The target was an HD domain-containing protein from Cellulomonas.

Target sequence: MPLPDLREAGALHDLGVIRTDQLPDLAARWLAADVVDSEAVRLLAGHARQDPEAIERLMRDALHEAQVEPLQGPSAAREVVLEHVSARWRLDHDTRGAVALLARLGESRPDLHLDEFIGLDDEWTGGWGRLAREVEAAAETTLSRSLPGS

Starting minibinder sequence: SLEEFLRDLKEILKESVREYGVDSSEVDEFHEEIAGEYLPGEDPDIFRVIFVFMAKSRQFLRRAVSPEKAREIARRLKRRVQEFLREEAEEEEE

Here is the predicted structure of the unmutated complex.
């Protein structure tokens, strides 16, 4: 997983792109890279992954301590998501996972304009008669066109 | 043609919901948006048009009809998509 900064991680967590149980490892990575350091981040880094209420509280504390402001509007949220997914996809090449994530987000947040991924995920799941390799190739093309760094 | 195909999808969706008394003006709106955004140009992307139309249709149907009816209507749309893709593949053989 790429290393977002605290603001990006907060936004990605709110959008469901980063899960609550991923936050302790992310906090440990921030400390190791010496890029974010606070009491809340230190506590978060050492926290058990199986206590989501405590983890979420510590994440909110970390954002508050850093005076992080929420992203302003759907365009900013879309940009952060696409940049994060692009970085992740370049590292792991998980085309199916990237499409599924963007489709799920497109369903919950129509204002992010991710409809193309909803349709692509629907074809991948339900089939329109294309071969699996053709659907995968189309998905790779769609990601290459839509994600930053084309 | 891709324009005729997209119009066919619109008409299938509108006709399918008419029997349930559903206002289909939203279908006209997103058809115009998709046509305006994705059809201009020398080589429009067929799958991009399909993906966006099917996503909008799914969102509309979720609000407009029962889940069972939405699945039935989605199957009609998918059948037309499959027909179009077969026609395109046959034309490219020659």
């Amino acid at each position: 997983m790429p290393l977002p900064d605290l603001r990006e991680a907060g936004a990605l967590h709110d959008l469901g792109v980063i899960r609550t149980d991923q936050l302790p490892d992310l906090a440990a990575r921030w400390l190791a890279a010496d890029v974010v350091d606070s009491e809340a981040v230190r506590l978060l880094a050492g926290h058990a992954r199986q206590d989501p209420e405590a983890i979420e509280r510590l994440m909110r504390d970390a954002l508050h301590e850093a005076q992080v402001e929420p992203l302003q509007g759907p365009s900013a949220a879309r940009e952060v998501v696409l940049e994060h997914v692009s970085a992740r996809w370049r590292l792991d090449h998980d085309t199916r996972g990237a499409v599924a994530l963007l489709a799920r987000l497109g369903e919950s947040r129509p204002d992010l304009h991710l409809d193309e991924f909803i349709g692509l995920d629907d074809e991948w799941t339900g089939g329109w008669g294309r071969l699996a390799r053709e659907v995968e190739a189309a998905a790779e093309t769609t990601l290459s066109r839509s994600l930053p760094g084309s | 043609s891709l324009e005729e195909f997209l119009r066919d999808l619109k008409e299938i969706l509108k006709e399918s919901v008419r029997e349930y008394g559903v206002d289909s003006s939203e279908v006209d709106e997103f058809h115009e948006e998709i046509a305006g955004e994705y059809l201009p140009g020398e080589d429009p992307d067929i799958f991009r048009v399909i993906f966006v139309f099917m996503a909008k249709s799914r969102q509309f149907l979720r609000r407009a009809v029962s889940p069972e009816k939405a699945r039935e209507i989605a199957r009609r749309l998918k059948r037309r998509v499959q027909e179009f893709l077969r026609e395109e593949a046959e034309e490219e053989e020659e």

All structures and binding effects described here were computed predictions rather than measurements.

## Mutant 1

With Phe47Leu, Arg48Asn, Gln59Lys and Val81Ile, the binder was expected to bind less tightly than the starting sequence, which remained the working design. Neither could be placed reliably on the target, so no contacts explained the effect of these substitutions in helices 3 and 4.

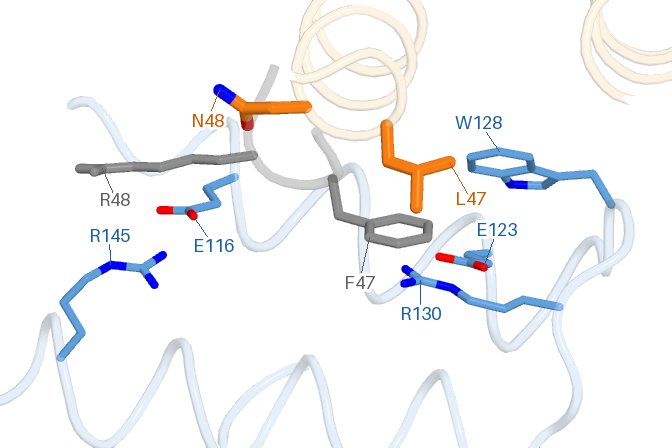
Binder substitutions Arg48Asn and Phe47Leu, with old side chains in gray, new ones in orange, and target Glu116, Glu123, Trp128, Arg130 and Arg145 in blue. Only one of the repeated predictions is pictured each time, with dashes for its possible hydrogen bonds; some don't hold up in repeat predictions, and the text doesn't count them.

## Mutant 2

Predicted binding by the Phe47Met and Val52Ala variant trailed that of the working design. Helix 3 traded an aromatic ring for a flexible chain and lost a branched side chain, while its position on the target stayed uncertain.

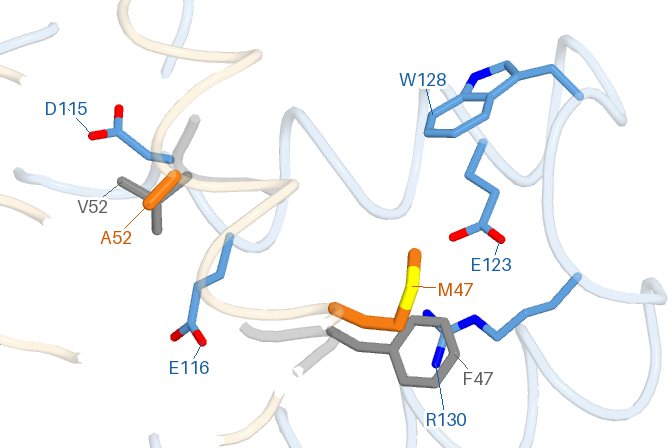
Phe47Met and Val52Ala, with target Asp115, Glu116, Glu123, Trp128 and Arg130.

## Mutant 3

Set against the working design, Phe47Val was predicted to be worse. Valine is smaller than phenylalanine and generally a poor helix former, but there was no dependable model of the complex to connect either property with the loss.

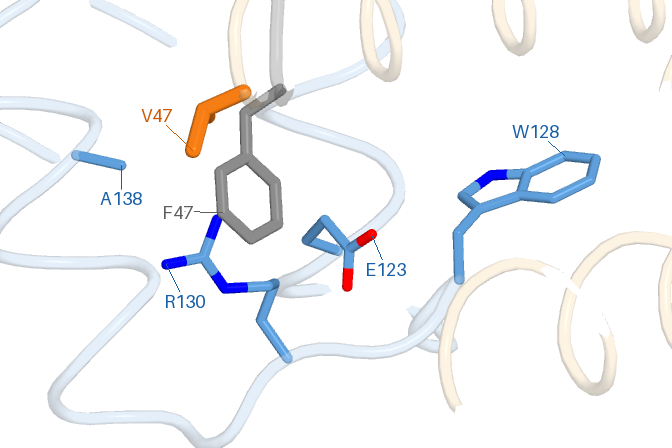
Phe47Val, with target Glu123, Trp128, Arg130 and Ala138.

## Mutant 4

With Arg48His and Ile50Trp, the binder was expected to bind less tightly than the working design. The pair removed a full positive charge from helix 3 and added a bulky ring, without producing a well-defined interface.

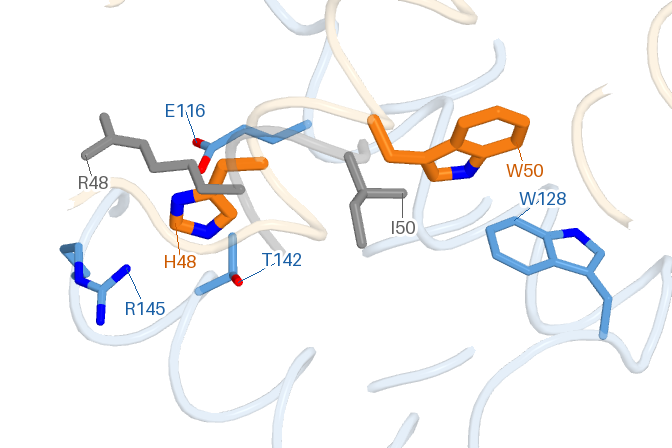
Arg48His and Ile50Trp, with target Glu116, Trp128, Thr142 and Arg145.

## Mutant 5

Computed binding by the Lys78Ala variant fell behind that of the working design. Losing a positive charge from helix 4 may have been unfavorable against this acidic target, although no specific partner could be assigned.

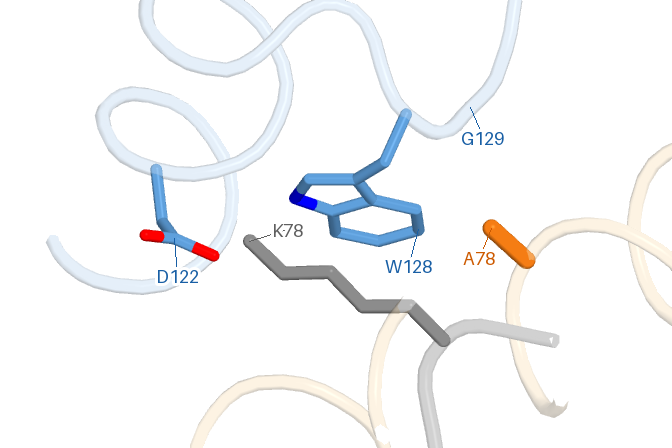
Lys78Ala, with target Asp122, Trp128 and Gly129.

## Mutant 6

Relative to the working design, the combination of Ile50Phe, Phe51Leu, Arg58Asn and Val81Gly was predicted to be worse. Binder positions 50 and 51 stayed hydrophobic, position 58 lost its charge, and helix 4 received a potentially destabilizing glycine. The binding mode remained unresolved, and no single substitution could be blamed.

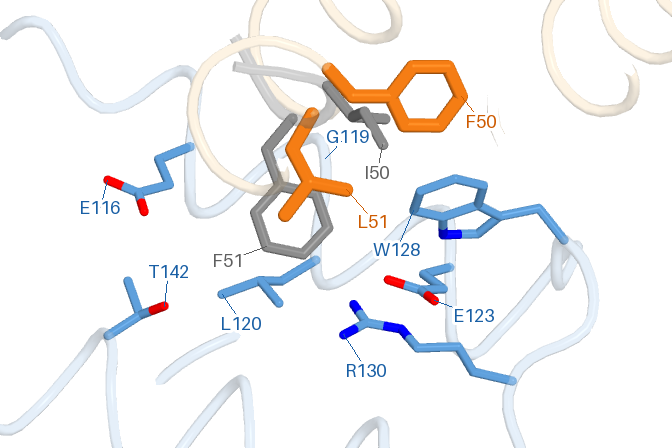
Phe51Leu and Ile50Phe, with target residues including Gly119, Leu120, Glu123 and Trp128.

## Mutant 7

With Val52Phe, Met54Phe, Arg58Glu and Gln82His, binding was expected to be weaker than with the working design. Helix 3 gained two aromatic rings and a charge reversal, and helix 4 a histidine, but the complex was too uncertain to interpret.

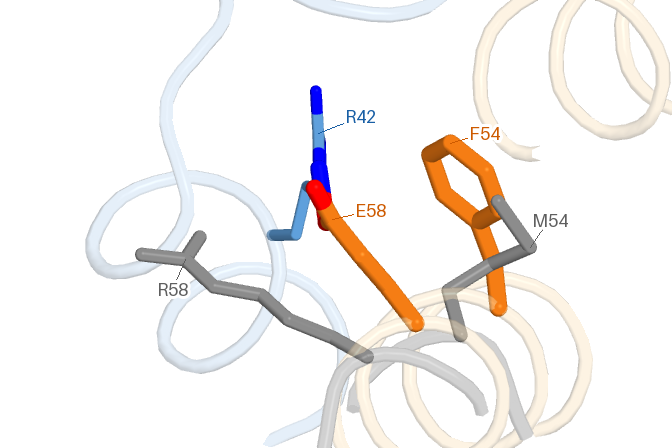
Arg58Glu and Met54Phe, with target Arg42 and the old binder superimposed on the new pose.

## Mutant 8

Modelled binding by the Phe47Lys variant trailed that of the working design, again without trustworthy contacts. Since both lysine and valine had fared worse as single substitutions, a large aromatic side chain appeared preferable at this helix 3 position.

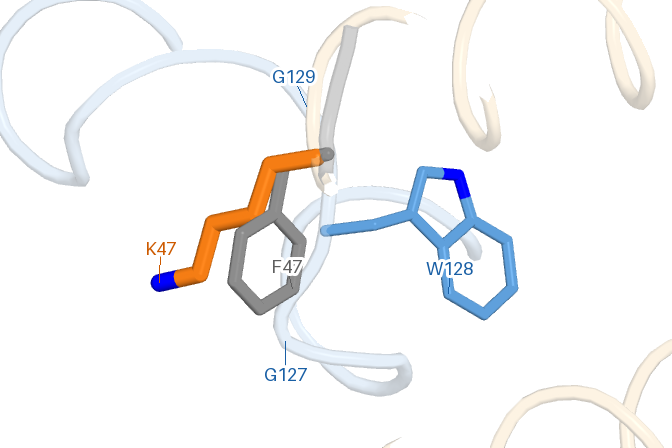
Phe47Lys, with target Gly127, Trp128 and Gly129 and the old binder superimposed on the new pose.

## Mutant 9

Compared with the working design, Ile50Leu with Val52Gly came out worse in the prediction. The first substitution only moved a branch point, whereas the second removed a side chain from helix 3. No settled interface was available to account for the result.

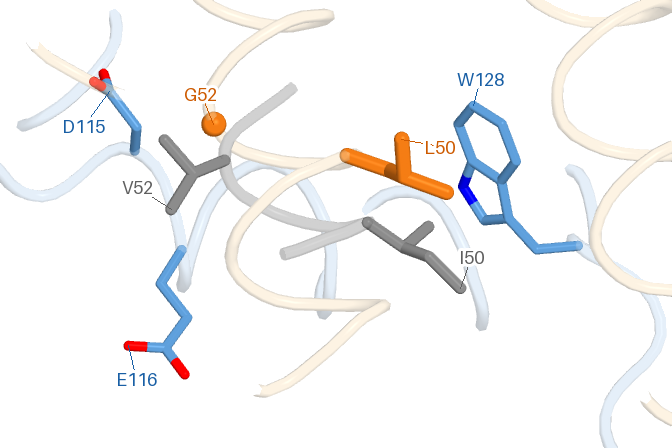
Val52Gly and Ile50Leu, with target Asp115, Glu116 and Trp128.

## Mutant 10

With Asp45Glu in a loop and Lys78Arg in helix 4, the binder was expected to bind less tightly than the working design. Both substitutions preserved charge, and the binder's uncertain placement left the decline unexplained. The starting sequence was retained.

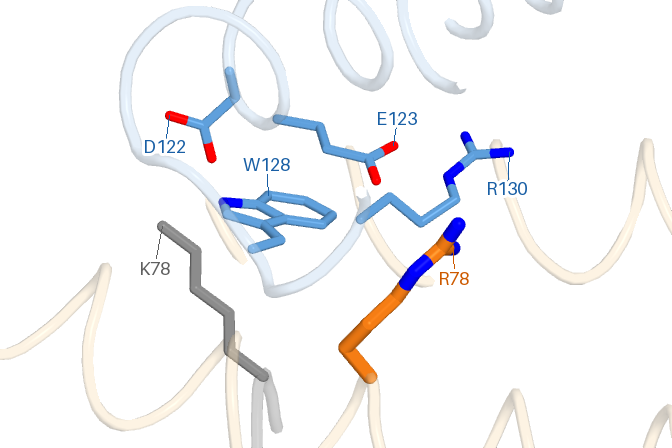
Lys78Arg, with target Asp122, Glu123, Trp128 and Arg130.

## Mutant 11

Predicted binding by the Phe51Asn variant far surpassed that of the working design. The binder now occupied a well-defined site, where Asn51 in helix 3 lay against target Gly119 and formed a hydrogen bond with target Glu123.

Glycine lets a neighboring helix approach closely, and a small amide probably suited this tight, polar spot better than a phenyl ring. The leucine in mutant 6 could not have made the hydrogen bond either, although it was never tested alone. Phe51Asn was carried forward.

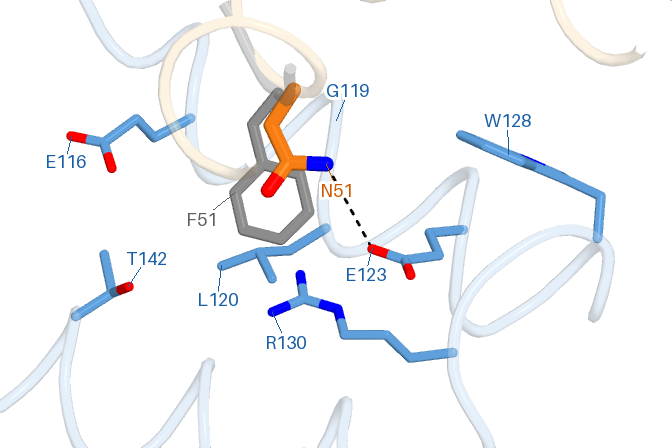
Phe51Asn, with target residues including Gly119, Leu120, Glu123 and Arg130.

## Mutant 12

Against the new working design, Lys56Tyr was predicted to be far worse. Lys56 in binder helix 3 had rested against target Asp115 and formed a salt bridge with it. With a neutral tyrosine there, the binder could no longer be placed reliably, suggesting that the charge pair helped anchor it. Lys56 was kept.

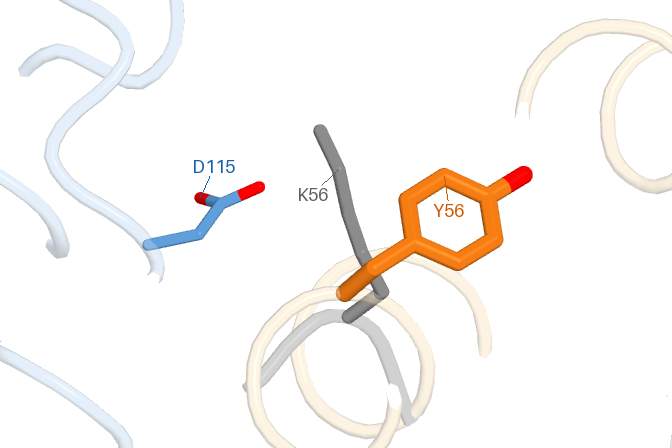
Lys56Tyr, with target Asp115.

## Mutant 13

With Arg62Lys and Val81Ile, the binder was expected to bind more tightly than the working design. In helix 3, Lys62 preserved the salt bridge that arginine had made with target Glu107. In helix 4, Ile81 touched target Trp128, as valine had. Binder Asn51 also gained a hydrogen bond to target Arg130.

The larger isoleucine may have covered the tryptophan ring more fully, but the two substitutions were not separated, and Val81Ile had also appeared in the weaker-ranked mutant 1, on a different background. Both entered the working design.

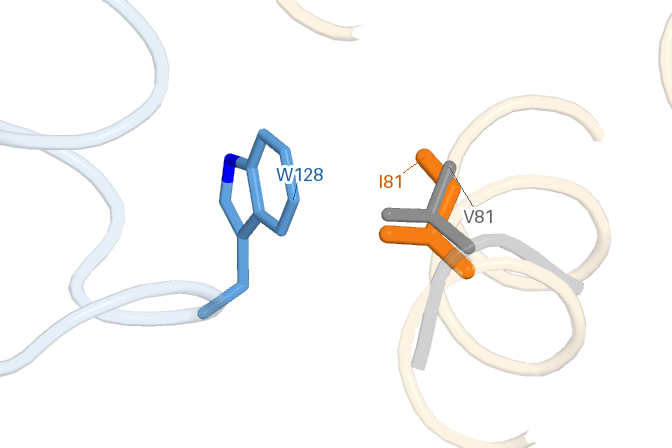
Val81Ile, with target Trp128.

## Mutant 14

Computed binding by the Arg48Glu and Lys56Leu variant fell far short of that of the working design. Binder Arg48 had formed a salt bridge with target Glu116 while also lying against the like-charged target Arg145, and binder Lys56 had paired with target Asp115. Without these two positive charges on helix 3, the defined binding mode disappeared.

Glu48 may have been repelled by target Glu116, but mutant 12 suggested that losing Lys56 could have been enough. Neither substitution was kept.

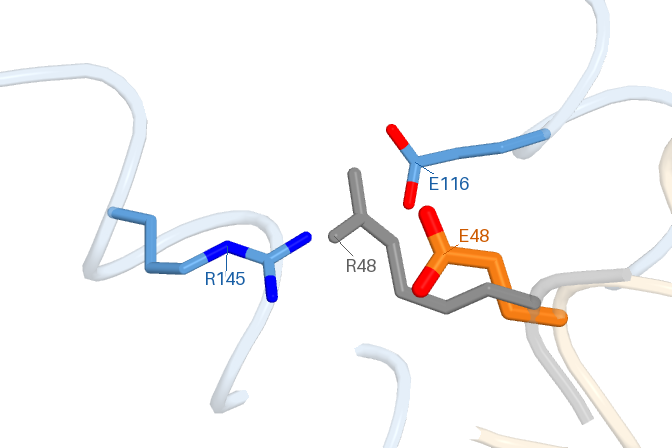
Arg48Glu, with target Glu116 and Arg145.

## Mutant 15

Set beside the working design, Lys62Arg with Lys78Arg was predicted to be about equivalent. Binder Arg62 kept the salt bridge with target Glu107 and added a hydrogen bond to its backbone, while binder Arg78 leaned on target Trp128 as lysine had.

Lysine and arginine thus seemed interchangeable here, unless opposing effects cancelled. This hinted that Ile81 underlay the gain in mutant 13, without isolating it. The working design was unchanged.

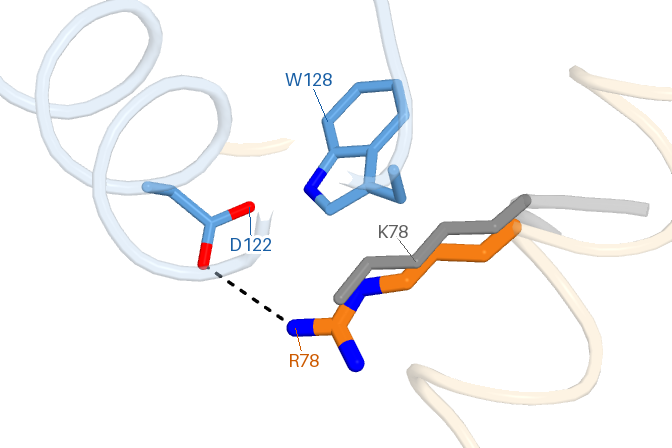
Lys78Arg, with target Asp122 and Trp128.

## Mutant 16

With Arg58Leu, Gln59Ile, Arg71Glu and Lys78Arg, the binder was expected to bind more tightly than the working design. In helix 3, Arg58 had formed salt bridges with target Glu107 and Asp122, whereas Leu58 simply rested against Asp122. Binder Gln59 had only grazed the target, but Ile59 settled onto the nonpolar target residues Pro110 and Ile118.

In helix 4, Arg78 kept lysine's contact with target Trp128 and added a salt bridge to target Asp122, while position 71 made no consistent contact before or after. Elsewhere, binder Met54 shifted from target Trp128 to Asp122, and binder Val52 lost contact with target Glu116. Binder Gln82 exchanged a hydrogen bond to the backbone of target Trp128 for packing against that residue.

Plausibly, Ile59 improved hydrophobic packing while Arg78 took over the acidic partner released by Arg58, a pairing absent from mutant 15. No substitution could be credited alone, and all four were carried forward.

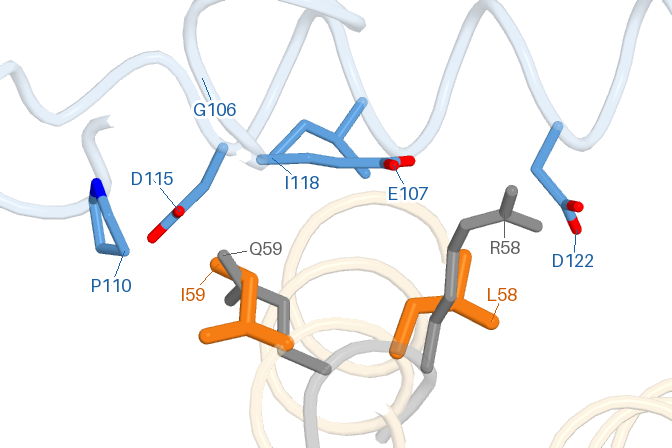
Gln59Ile and Arg58Leu, with target Gly106, Glu107, Pro110, Asp115, Ile118 and Asp122.

## The resulting design

Mutant 16 was the best design overall and was predicted to bind far better than the starting sequence. It carried Phe51Asn, Arg58Leu, Gln59Ile, Arg62Lys, Arg71Glu, Lys78Arg and Val81Ile.

Final sequence: SLEEFLRDLKEILKESVREYGVDSSEVDEFHEEIAGEYLPGEDPDIFRVINVFMAKSLIFLKRAVSPEKAEEIARRLRRRIQEFLREEAEEEEE

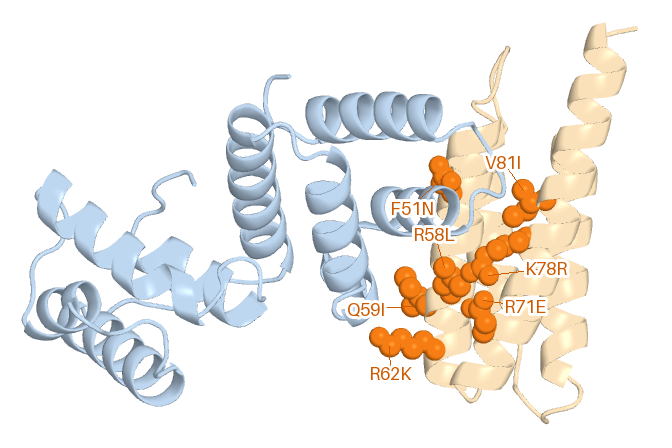
The final complex, with the target in pale blue, the binder in pale orange, and side chains that differ from the start as orange spheres.

The predictions favored a binder that set helix 3 along an acidic helical surface of the target. The clearest preference was for a small polar side chain at binder position 51, where asparagine lay against target Gly119 and Leu120 and formed hydrogen bonds with Glu123, Arg130 and the Gly119 backbone. Positive side chains at binder positions 48, 56 and 78 paired with target Glu116, Asp115 and Asp122, respectively, with the most direct evidence supporting Lys56.

Packing completed the modelled interface. Binder Ile50, Arg78, Ile81 and Gln82 gathered around Trp128 in a target loop, and binder Phe47 lay against target Arg130. Nonpolar side chains at binder positions 54, 55, 58 and 59 covered the target surface formed by Pro110, Asp115, Ile118 and Asp122, although their individual contributions were not established.

The predictions argued against a bulky hydrophobic residue at binder position 51 and against removing the charge at position 56. More tentatively, because the evidence came from poorly defined complexes, they also disfavored replacing Phe47, shortening position 78 to alanine, and combinations that introduced glycine into helix 3 or 4.